Designing a nanobody against an LprI-like protein

A tyrosine sits among charged side chains and threonines on a helical face of the target, a lysozyme inhibitor LprI-like N-terminal domain-containing protein from Mucilaginibacter. The binder aimed at this face is a nanobody. All structures and binding changes here are a computational model's predictions, not measurements.

Target: MFRKLLLPFIVAVLFTGTLHAQSVDCSNAKTQLEMNLCAQKQFNAADKELNTLYKTLMGRLAPELKTALTLSQRKWVAFRDEEAKIYALLYEGGSMAPLAVYNSKTQSTQARIKQLKDLYEETDH

Starting nanobody: QVQLVESGGGSVQAGGSLRLSCAASGYSINELRIAWFRQAPGKGDERVAVIVPLFNIINYADSVKGRFTISQDNAKNTVYLQMNSLKPEDTALYYCASRRPGAPPGAPWNWGQGTQVTVSS

Computed backbone of the complex, before any changes:
């Protein structure tokens, strides 16, 4: 039970550690490989912004609210990743699958950033 | 240790505009939550606008919404308060304050010295 709570968070951190797409000129990506790596770079940037915002927001919260947001965020990460699997299956066997997966994750992550910005504002008395 | 220096106060007739500046030193404004407060004679402090520059999170008091705009210039490490359609009731000592964006509620603010705004009818 304890290890289930940590495993999704560790997996998300490990995915952010694979930022090899930095060597690609994303204003000029022309191959499918380049486009896939640029989509990964965009996701990694959104994920970094979300994680920074999440940690900042946690500093403001009382313990009960920290517990609630921790659970909410864990469930959201699981939802984001399961939604992205739909795109992996839609493009199964195709060179576009990584692009579609990262675009799905980026869009969901950007929506979550807005939600957490709104929550930050709600903590503002 | 952050230091905040306000400027841009003065006297203006009702309907006029002023722009206040809050220049920060010691920290990047991207490490701060910065607010403008005002204190009118005989009244308590009112927080009129707040920004978290790193995330561009902005909020306004209802009394100034639509008339005041808070903005940032990262190159100058400065936050601005553009005050339009000024009214006599906007007359106050205006000061900026900062604290860390992740500080819990009730954490102390680090205050500037303030700049006077006087709006005559």
């Amino acid at each position: 039970m304890f290890r289930k709570l940590l495993l999704p968070f560790i997996v998300a951190v490990l995915f952010t550690g694979t930022l090899h797409a930095q060597s690609v000129d994303c204003s000029n990506a022309k191959t499918q490989l380049e486009m896939n790596l640029c989509a990964q770079k965009q996701f990694n940037a959104a994920d970094k912004e979300l994680n920074t915002l999440y940690k900042t927001l946690m500093g403001r919260l009382a313990p009960e609210l920290k517990t609630a947001l921790t659970l909410s965020q864990r469930k959201w990460v699981a939802f984001r990743d399961e939604e992205a699997k739909i795109y992996a299956l839609l493009y199964e066997g195709g060179s576009m699958a990584p692009l579609a997966v990262y675009n799905s994750k980026t869009q969901s992550t950007q929506a979550r950033i807005k939600q957490l910005k709104d929550l930050y504002e709600e903590t503002d008395h | 240790q952050v230091q905040l220096v306000e400027s841009g106060g003065g006297s203006v007739q009702a309907g006029g505009s002023l722009r206040l500046s809050c220049a920060a030193s010691g920290y990047s404004i991207n490490e701060l939550r910065i607010a403008w407060f005002r204190q009118a004679p005989g009244k308590g402090d009112e927080r009129v606008a707040v920004i978290v520059p790193l995330f561009n999170i902005i909020n306004y008091a209802d009394s100034v919404k639509g008339r005041f705009t808070i903005s940032q210039d990262n190159a100058k490490n400065t936050v601005y308060l553009q005050m339009n359609s000024l009214k006599p009731e906007d007359t106050a000592l205006y000061y900026c304050a900062s604290r860390r964006p992740g500080a819990p509620p009730g954490a102390p603010w680090n205050w500037g010295q303030g700049t006077q705004v006087t709006v005559s009818s």

Numbering is sequential along each chain, with no antibody scheme. Each design makes its substitutions in the best nanobody so far, against which it is judged.

Q: In the binder's CDR3 loop, R99 lies near the target's like-charged R60, and P101 hydrogen-bonds through its backbone to the target's Y120. What do R99T and P101K do?

A: The modelled interaction gets stronger, and both are carried forward. T99 makes no lasting contact, K101 keeps the bond and leans on the target's T56, and the binder's P105 gains the target's T123. Less repulsion, added packing or both may explain it.

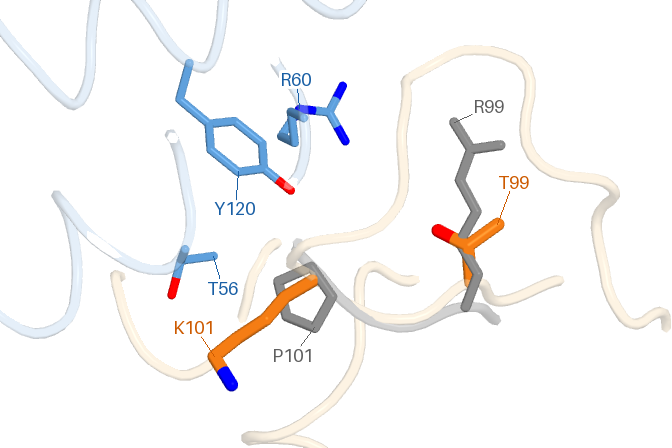
R99T and P101K near the target's T56, R60 and Y120, with old side chains gray, new ones orange and target residues blue. Throughout, dashed lines are the polar contacts of just the one model drawn; the text follows the consensus of the predictions, so the two can differ.

Q: F55 in CDR2 rests against the target's T52, L53 and T56, with a backbone hydrogen bond to K117. G102 in CDR3 bonds backbone to backbone with the target's R60. How do F55W and G102K fare?

A: Predicted binding is weaker. W55 covers the same patch and K102 reaches the target's T56, but both hydrogen bonds go. Larger side chains may displace the backbones.

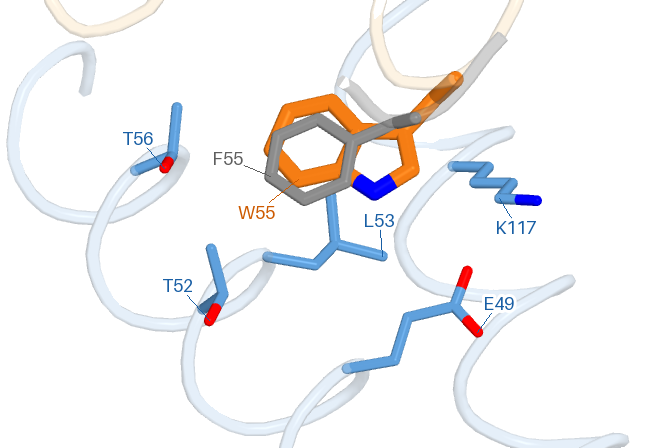
F55W beside the target's T52, L53, T56 and K117.

Q: V50 in CDR2 grazes the target's D124, and P104 in CDR3 brushes its G59 and R60. What follows from V50A and P104F?

A: The design scores below the best so far. A50 loses touch, F104 adds no packing, and the binder's G102 loses its bond to R60, perhaps because the loop shifts.

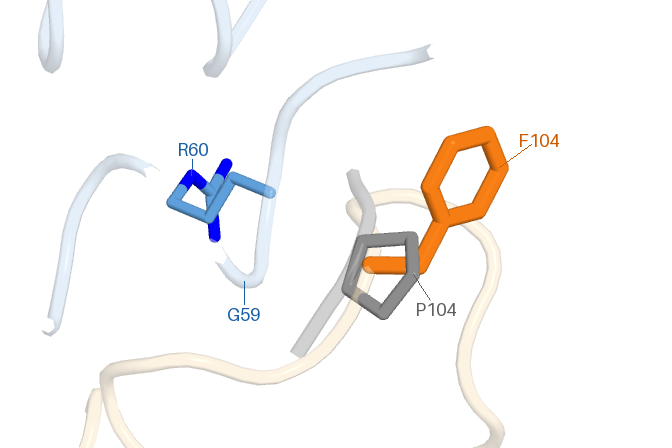
P104F near the target's G59 and R60.

Q: R33 in CDR1 lies against the target's Y120 and forms a salt bridge with D124, although close to the positive R60. What if R33I is paired with F55R at the threonine and leucine patch?

A: The modelled interaction gets far weaker, with no reliable placement of the binder. Isoleucine cannot form the salt bridge, and R55 would bring positive charge near the target's K117. Either could be responsible.

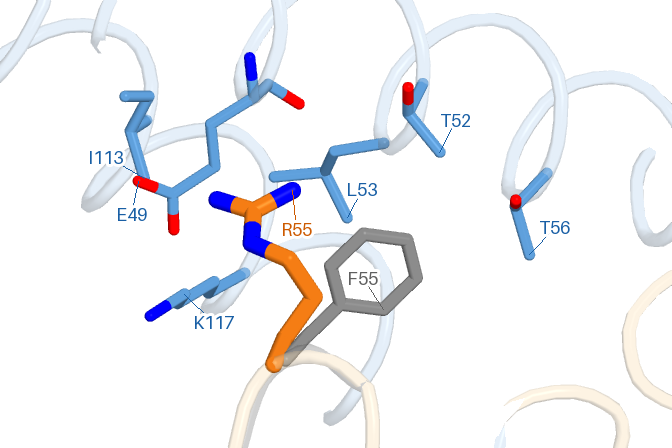
F55R overlaid on the earlier pose, near the target's T52, L53, T56 and K117.

Q: V52 in CDR2 sits against the target's Y120, while F55 covers the neighboring patch. What comes of V52W and F55Y?

A: They are predicted to be very harmful, leaving the binding position uncertain. Tryptophan may not fit where valine did, and tyrosine's hydroxyl may lack a partner.

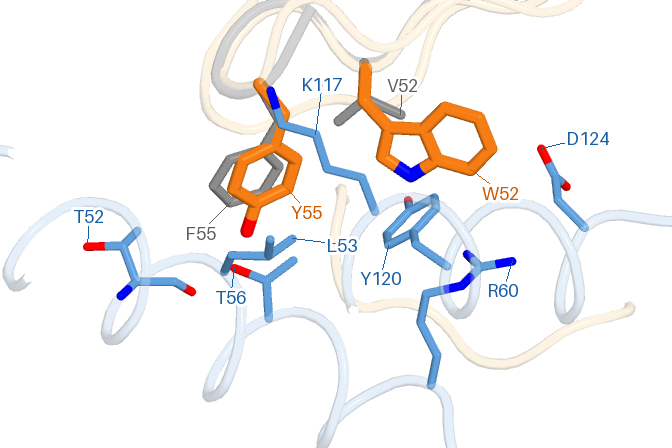
V52W and F55Y overlaid on the earlier pose, near the target's L53, T56 and Y120.

Q: How about V50A with V52D, changing the valines that meet the target's D124 and Y120, respectively?

A: Predicted binding is much weaker, and the model settles on no arrangement. Aspartate would put a charge against the aromatic ring and near the acidic D124, though V50A may share the blame.

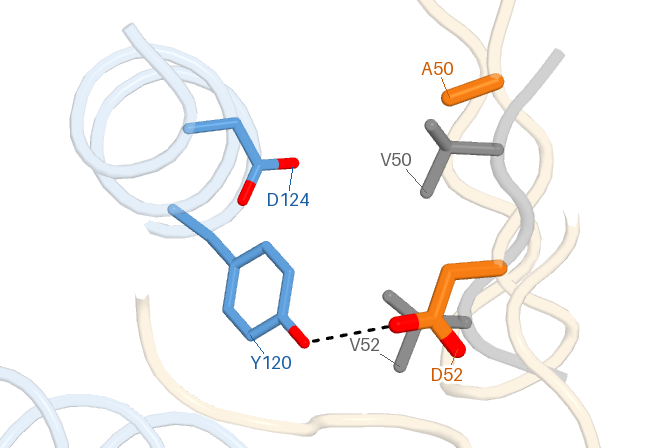
V50A and V52D with the target's Y120 and D124.

Q: N59 in CDR2 only skims the target's E121. What happens with N59D, plus R33S at the salt bridge to D124?

A: This design scores far below the best so far and has no trustworthy structure. Removing a positive charge and adding a negative one probably suits this acidic stretch poorly.

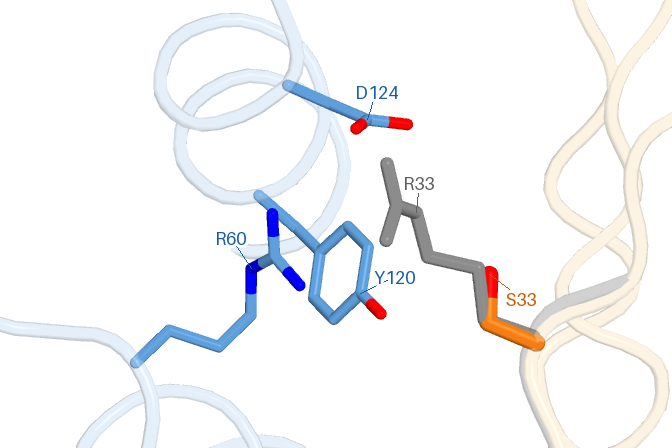
R33S overlaid on the earlier pose, near the target's R60, Y120 and D124.

Q: R33K swaps one positive side chain for another opposite the target's D124, and F55H swaps rings over its L53. What is the result?

A: The pair is predicted to weaken binding greatly, with no dependable complex. Lysine lacks arginine's flat, multi-donor tip, and histidine is more polar than phenylalanine. Either difference may matter.

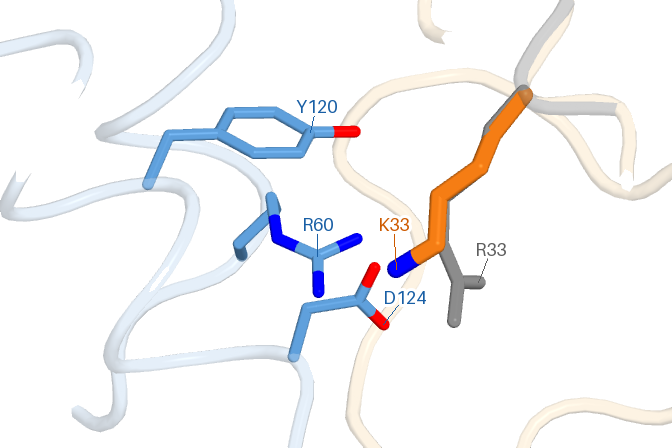
R33K overlaid on the earlier pose, near the target's R60, Y120 and D124.

Q: L54 in CDR2 lightly touches the target's T52, which F55 also covers. How do L54M and F55I compare?

A: The modelled interaction gets weaker. Yet M54 presses against T52, and I55 keeps phenylalanine's contacts while adding the target's Y120. The contacts do not explain the loss.

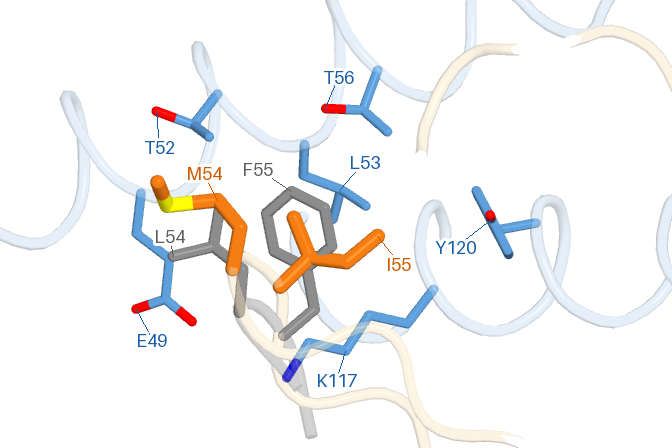
L54M and F55I beside the target's T52, L53, T56 and Y120.

Q: K101 meets the target's T56 and Y120, and P105 in CDR3 rests on its R60 and T123. What do K101L and P105D bring?

A: Predicted binding is far weaker, and the binder's position is unresolved. Aspartate might seem a partner for R60, but it gives up proline's rigidity and lies near the target's D124. Leucine's part cannot be separated.

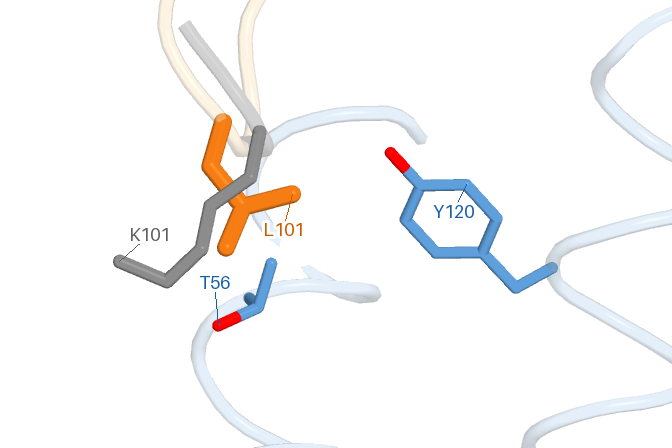
K101L overlaid on the earlier pose, near the target's T56 and Y120.

Q: What if F55V and P105V put valine at both the target's T52, L53 and T56 patch and its R60 and T123 patch?

A: They are predicted to be harmful. V55 no longer reaches T56, although the binder's L54 gains T52. V105 keeps its packing and forms a backbone bond with R60, while the binder's G102 loses its own. Valine may be too small to replace the ring.

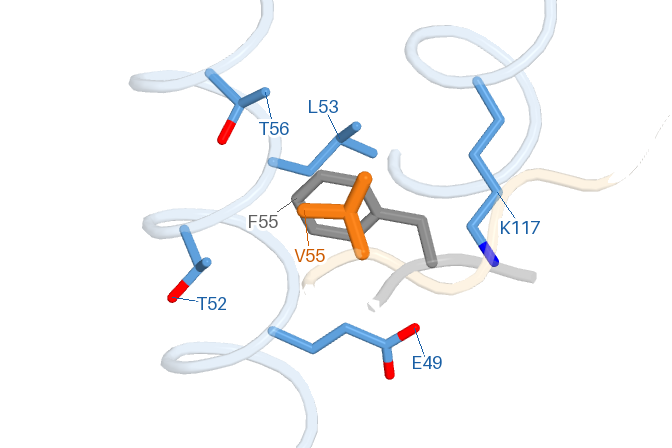
F55V beside the target's T52, L53 and T56.

Q: R33 pairs with the target's D124, and G102 bonds to the backbone of its R60. What is the effect of R33Q and G102D?

A: The modelled interaction gets much weaker, with no credible docking. Glutamine has no charge to offer D124, and the loop may need glycine's flexibility.

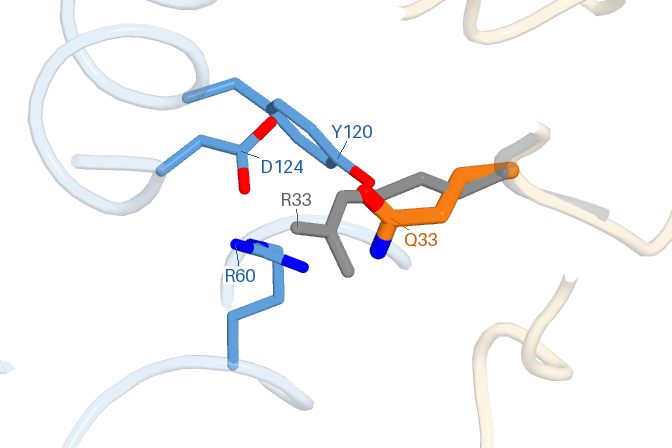
R33Q overlaid on the earlier pose, near the target's R60, Y120 and D124.

Q: L54I and F55L alter the residues facing the target's T52 and the patch around it. Where does this design land?

A: It scores below the best so far. I54 still only grazes T52, while L55 retains the old contacts and adds the target's Y120. Contacts again give no explanation, though a flat ring may fit this surface more closely.

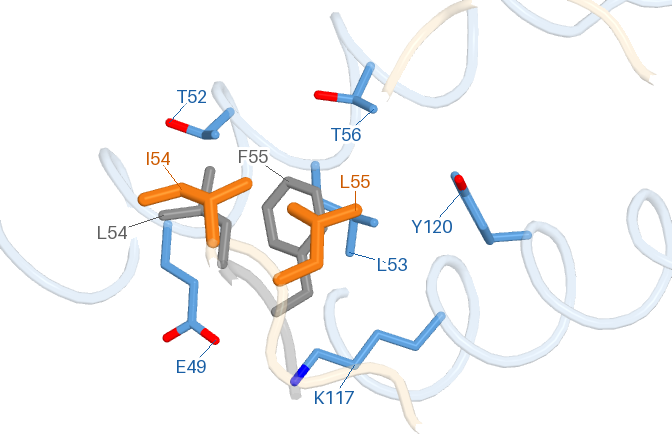
L54I and F55L beside the target's T52, L53, T56 and Y120.

Q: N59 has only a faint contact with the target's E121, as does P104 with its G59 and R60. What do N59Y and P104R do?

A: They are predicted to strengthen binding, and both are carried forward. Y59 lies against E121 and the target's D124, hydrogen-bonding to the latter, while R104 stays peripheral. The binder's framework R47 loses its salt bridge to D124, and its I57 loses E121. Tyrosine's ring and hydroxyl are the likelier source of the gain, but neither substitution is tested alone.

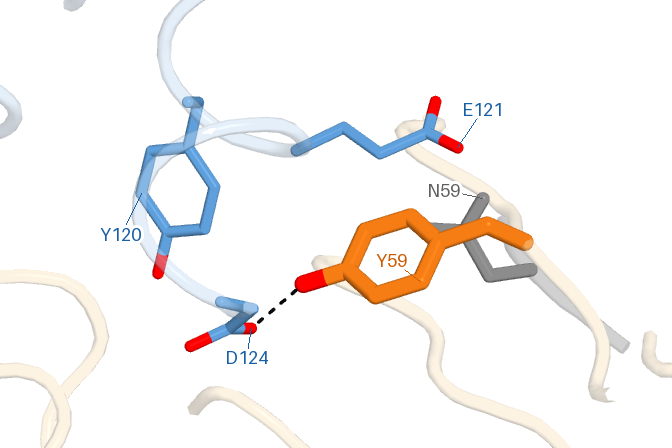
N59Y beside the target's Y120, E121 and D124.

Q: V52 contacts the target's Y120, and P105 its R60 and T123. What happens with V52Y and P105W?

A: Predicted binding is far weaker, and no convincing complex emerges. Large rings may crowd these positions.

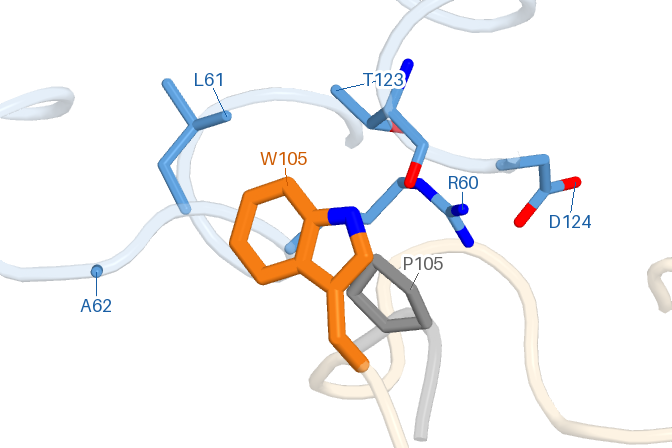
P105W overlaid on the earlier pose, near the target's R60, T123 and D124.

Q: Y59 engages the target's E121 and D124, while R104 skirts its G59 and R60. How do Y59W and R104K fare?

A: The modelled interaction gets weaker. W59 trades the acidic pair for packing and a hydrogen bond with the target's H125. K104 touches R60 and bonds to the backbone of the target's L61, but nears its positive K66. The lost D124 bond or that repulsion may outweigh the gains.

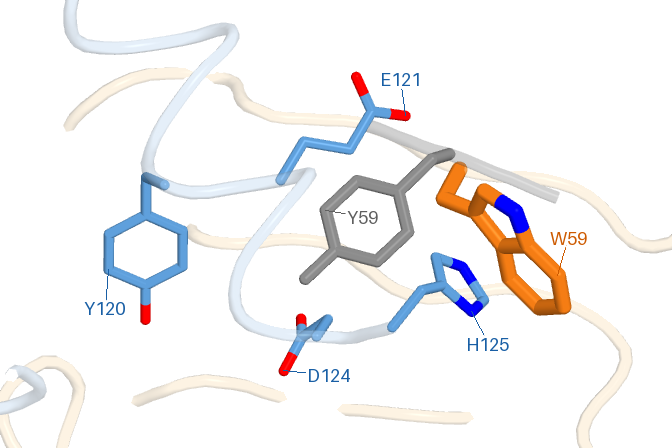
Y59W near the target's E121, D124 and H125.

Q: What about Y59I and R104M, at the same positions beside the target's D124 and R60?

A: The design scores far below the best so far and cannot be placed with confidence. Isoleucine offers D124 no side-chain hydrogen bond, though methionine may also contribute.

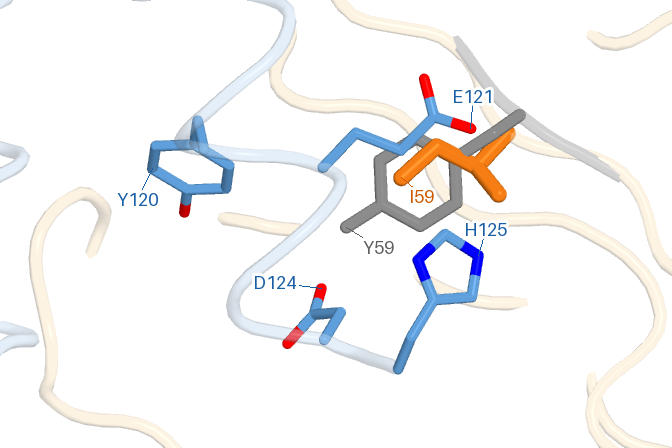
Y59I overlaid on the earlier pose, near the target's E121 and D124.

Q: F55 covers the target's T52, L53 and T56, and P105 its R60 and T123. What comes of F55M and P105Y?

A: They are predicted to weaken binding sharply, leaving the interface undefined. A flexible chain replaces a flat ring and a bulky ring replaces compact proline, so both may fit poorly.

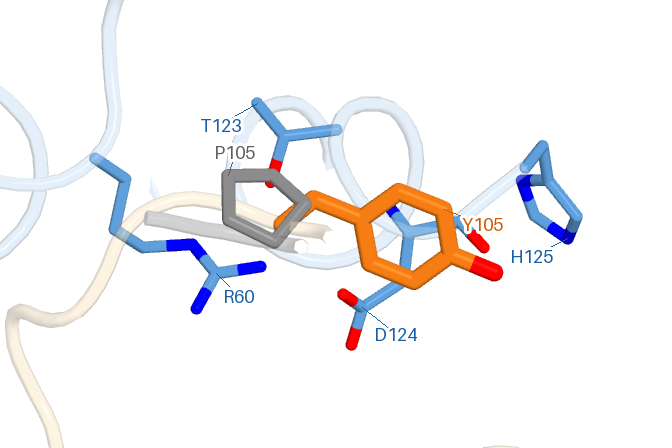
P105Y overlaid on the earlier pose, near the target's R60, T123 and D124.

The best design overall carries N59Y, R99T, P101K and P104R. Its predicted binding is far stronger than the starting nanobody's, and its interface is modelled with confidence.

Final nanobody: QVQLVESGGGSVQAGGSLRLSCAASGYSINELRIAWFRQAPGKGDERVAVIVPLFNIIYYADSVKGRFTISQDNAKNTVYLQMNSLKPEDTALYYCASTRKGARPGAPWNWGQGTQVTVSS

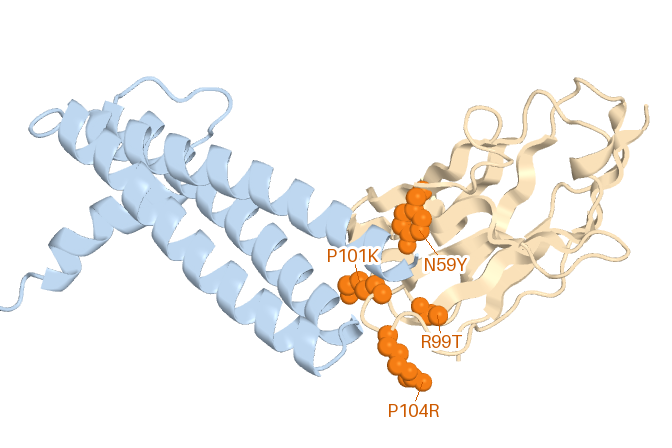
The final complex, with the target pale blue, the binder pale orange and the changed side chains as orange spheres.

The predictions favor surrounding the target's Y120 with arginine at binder position 33, compact valine at 52, isoleucine at 57 and the backbone of 101. The target's acidic E121 and D124 suit hydrogen-bond donors: the binder's R33 forms a salt bridge to D124, R47 bonds to its backbone, and Y59 adds a hydroxyl bond and a ring against both acids. The patch of T52, L53 and T56 suits phenylalanine at binder position 55.

In CDR3, the predictions favor neutral threonine at 99 together with lysine at 101, glycine at 102, and proline at 105 against the target's R60 and T123. Arginine at 104 comes with the best design but has no clear interface role. They argue against replacing the binder's R33 or F55, adding bulk at 52 or 105, and bringing negative charge near the target's D124. Since every substitution is tested in a pair, these preferences for single positions remain inferences.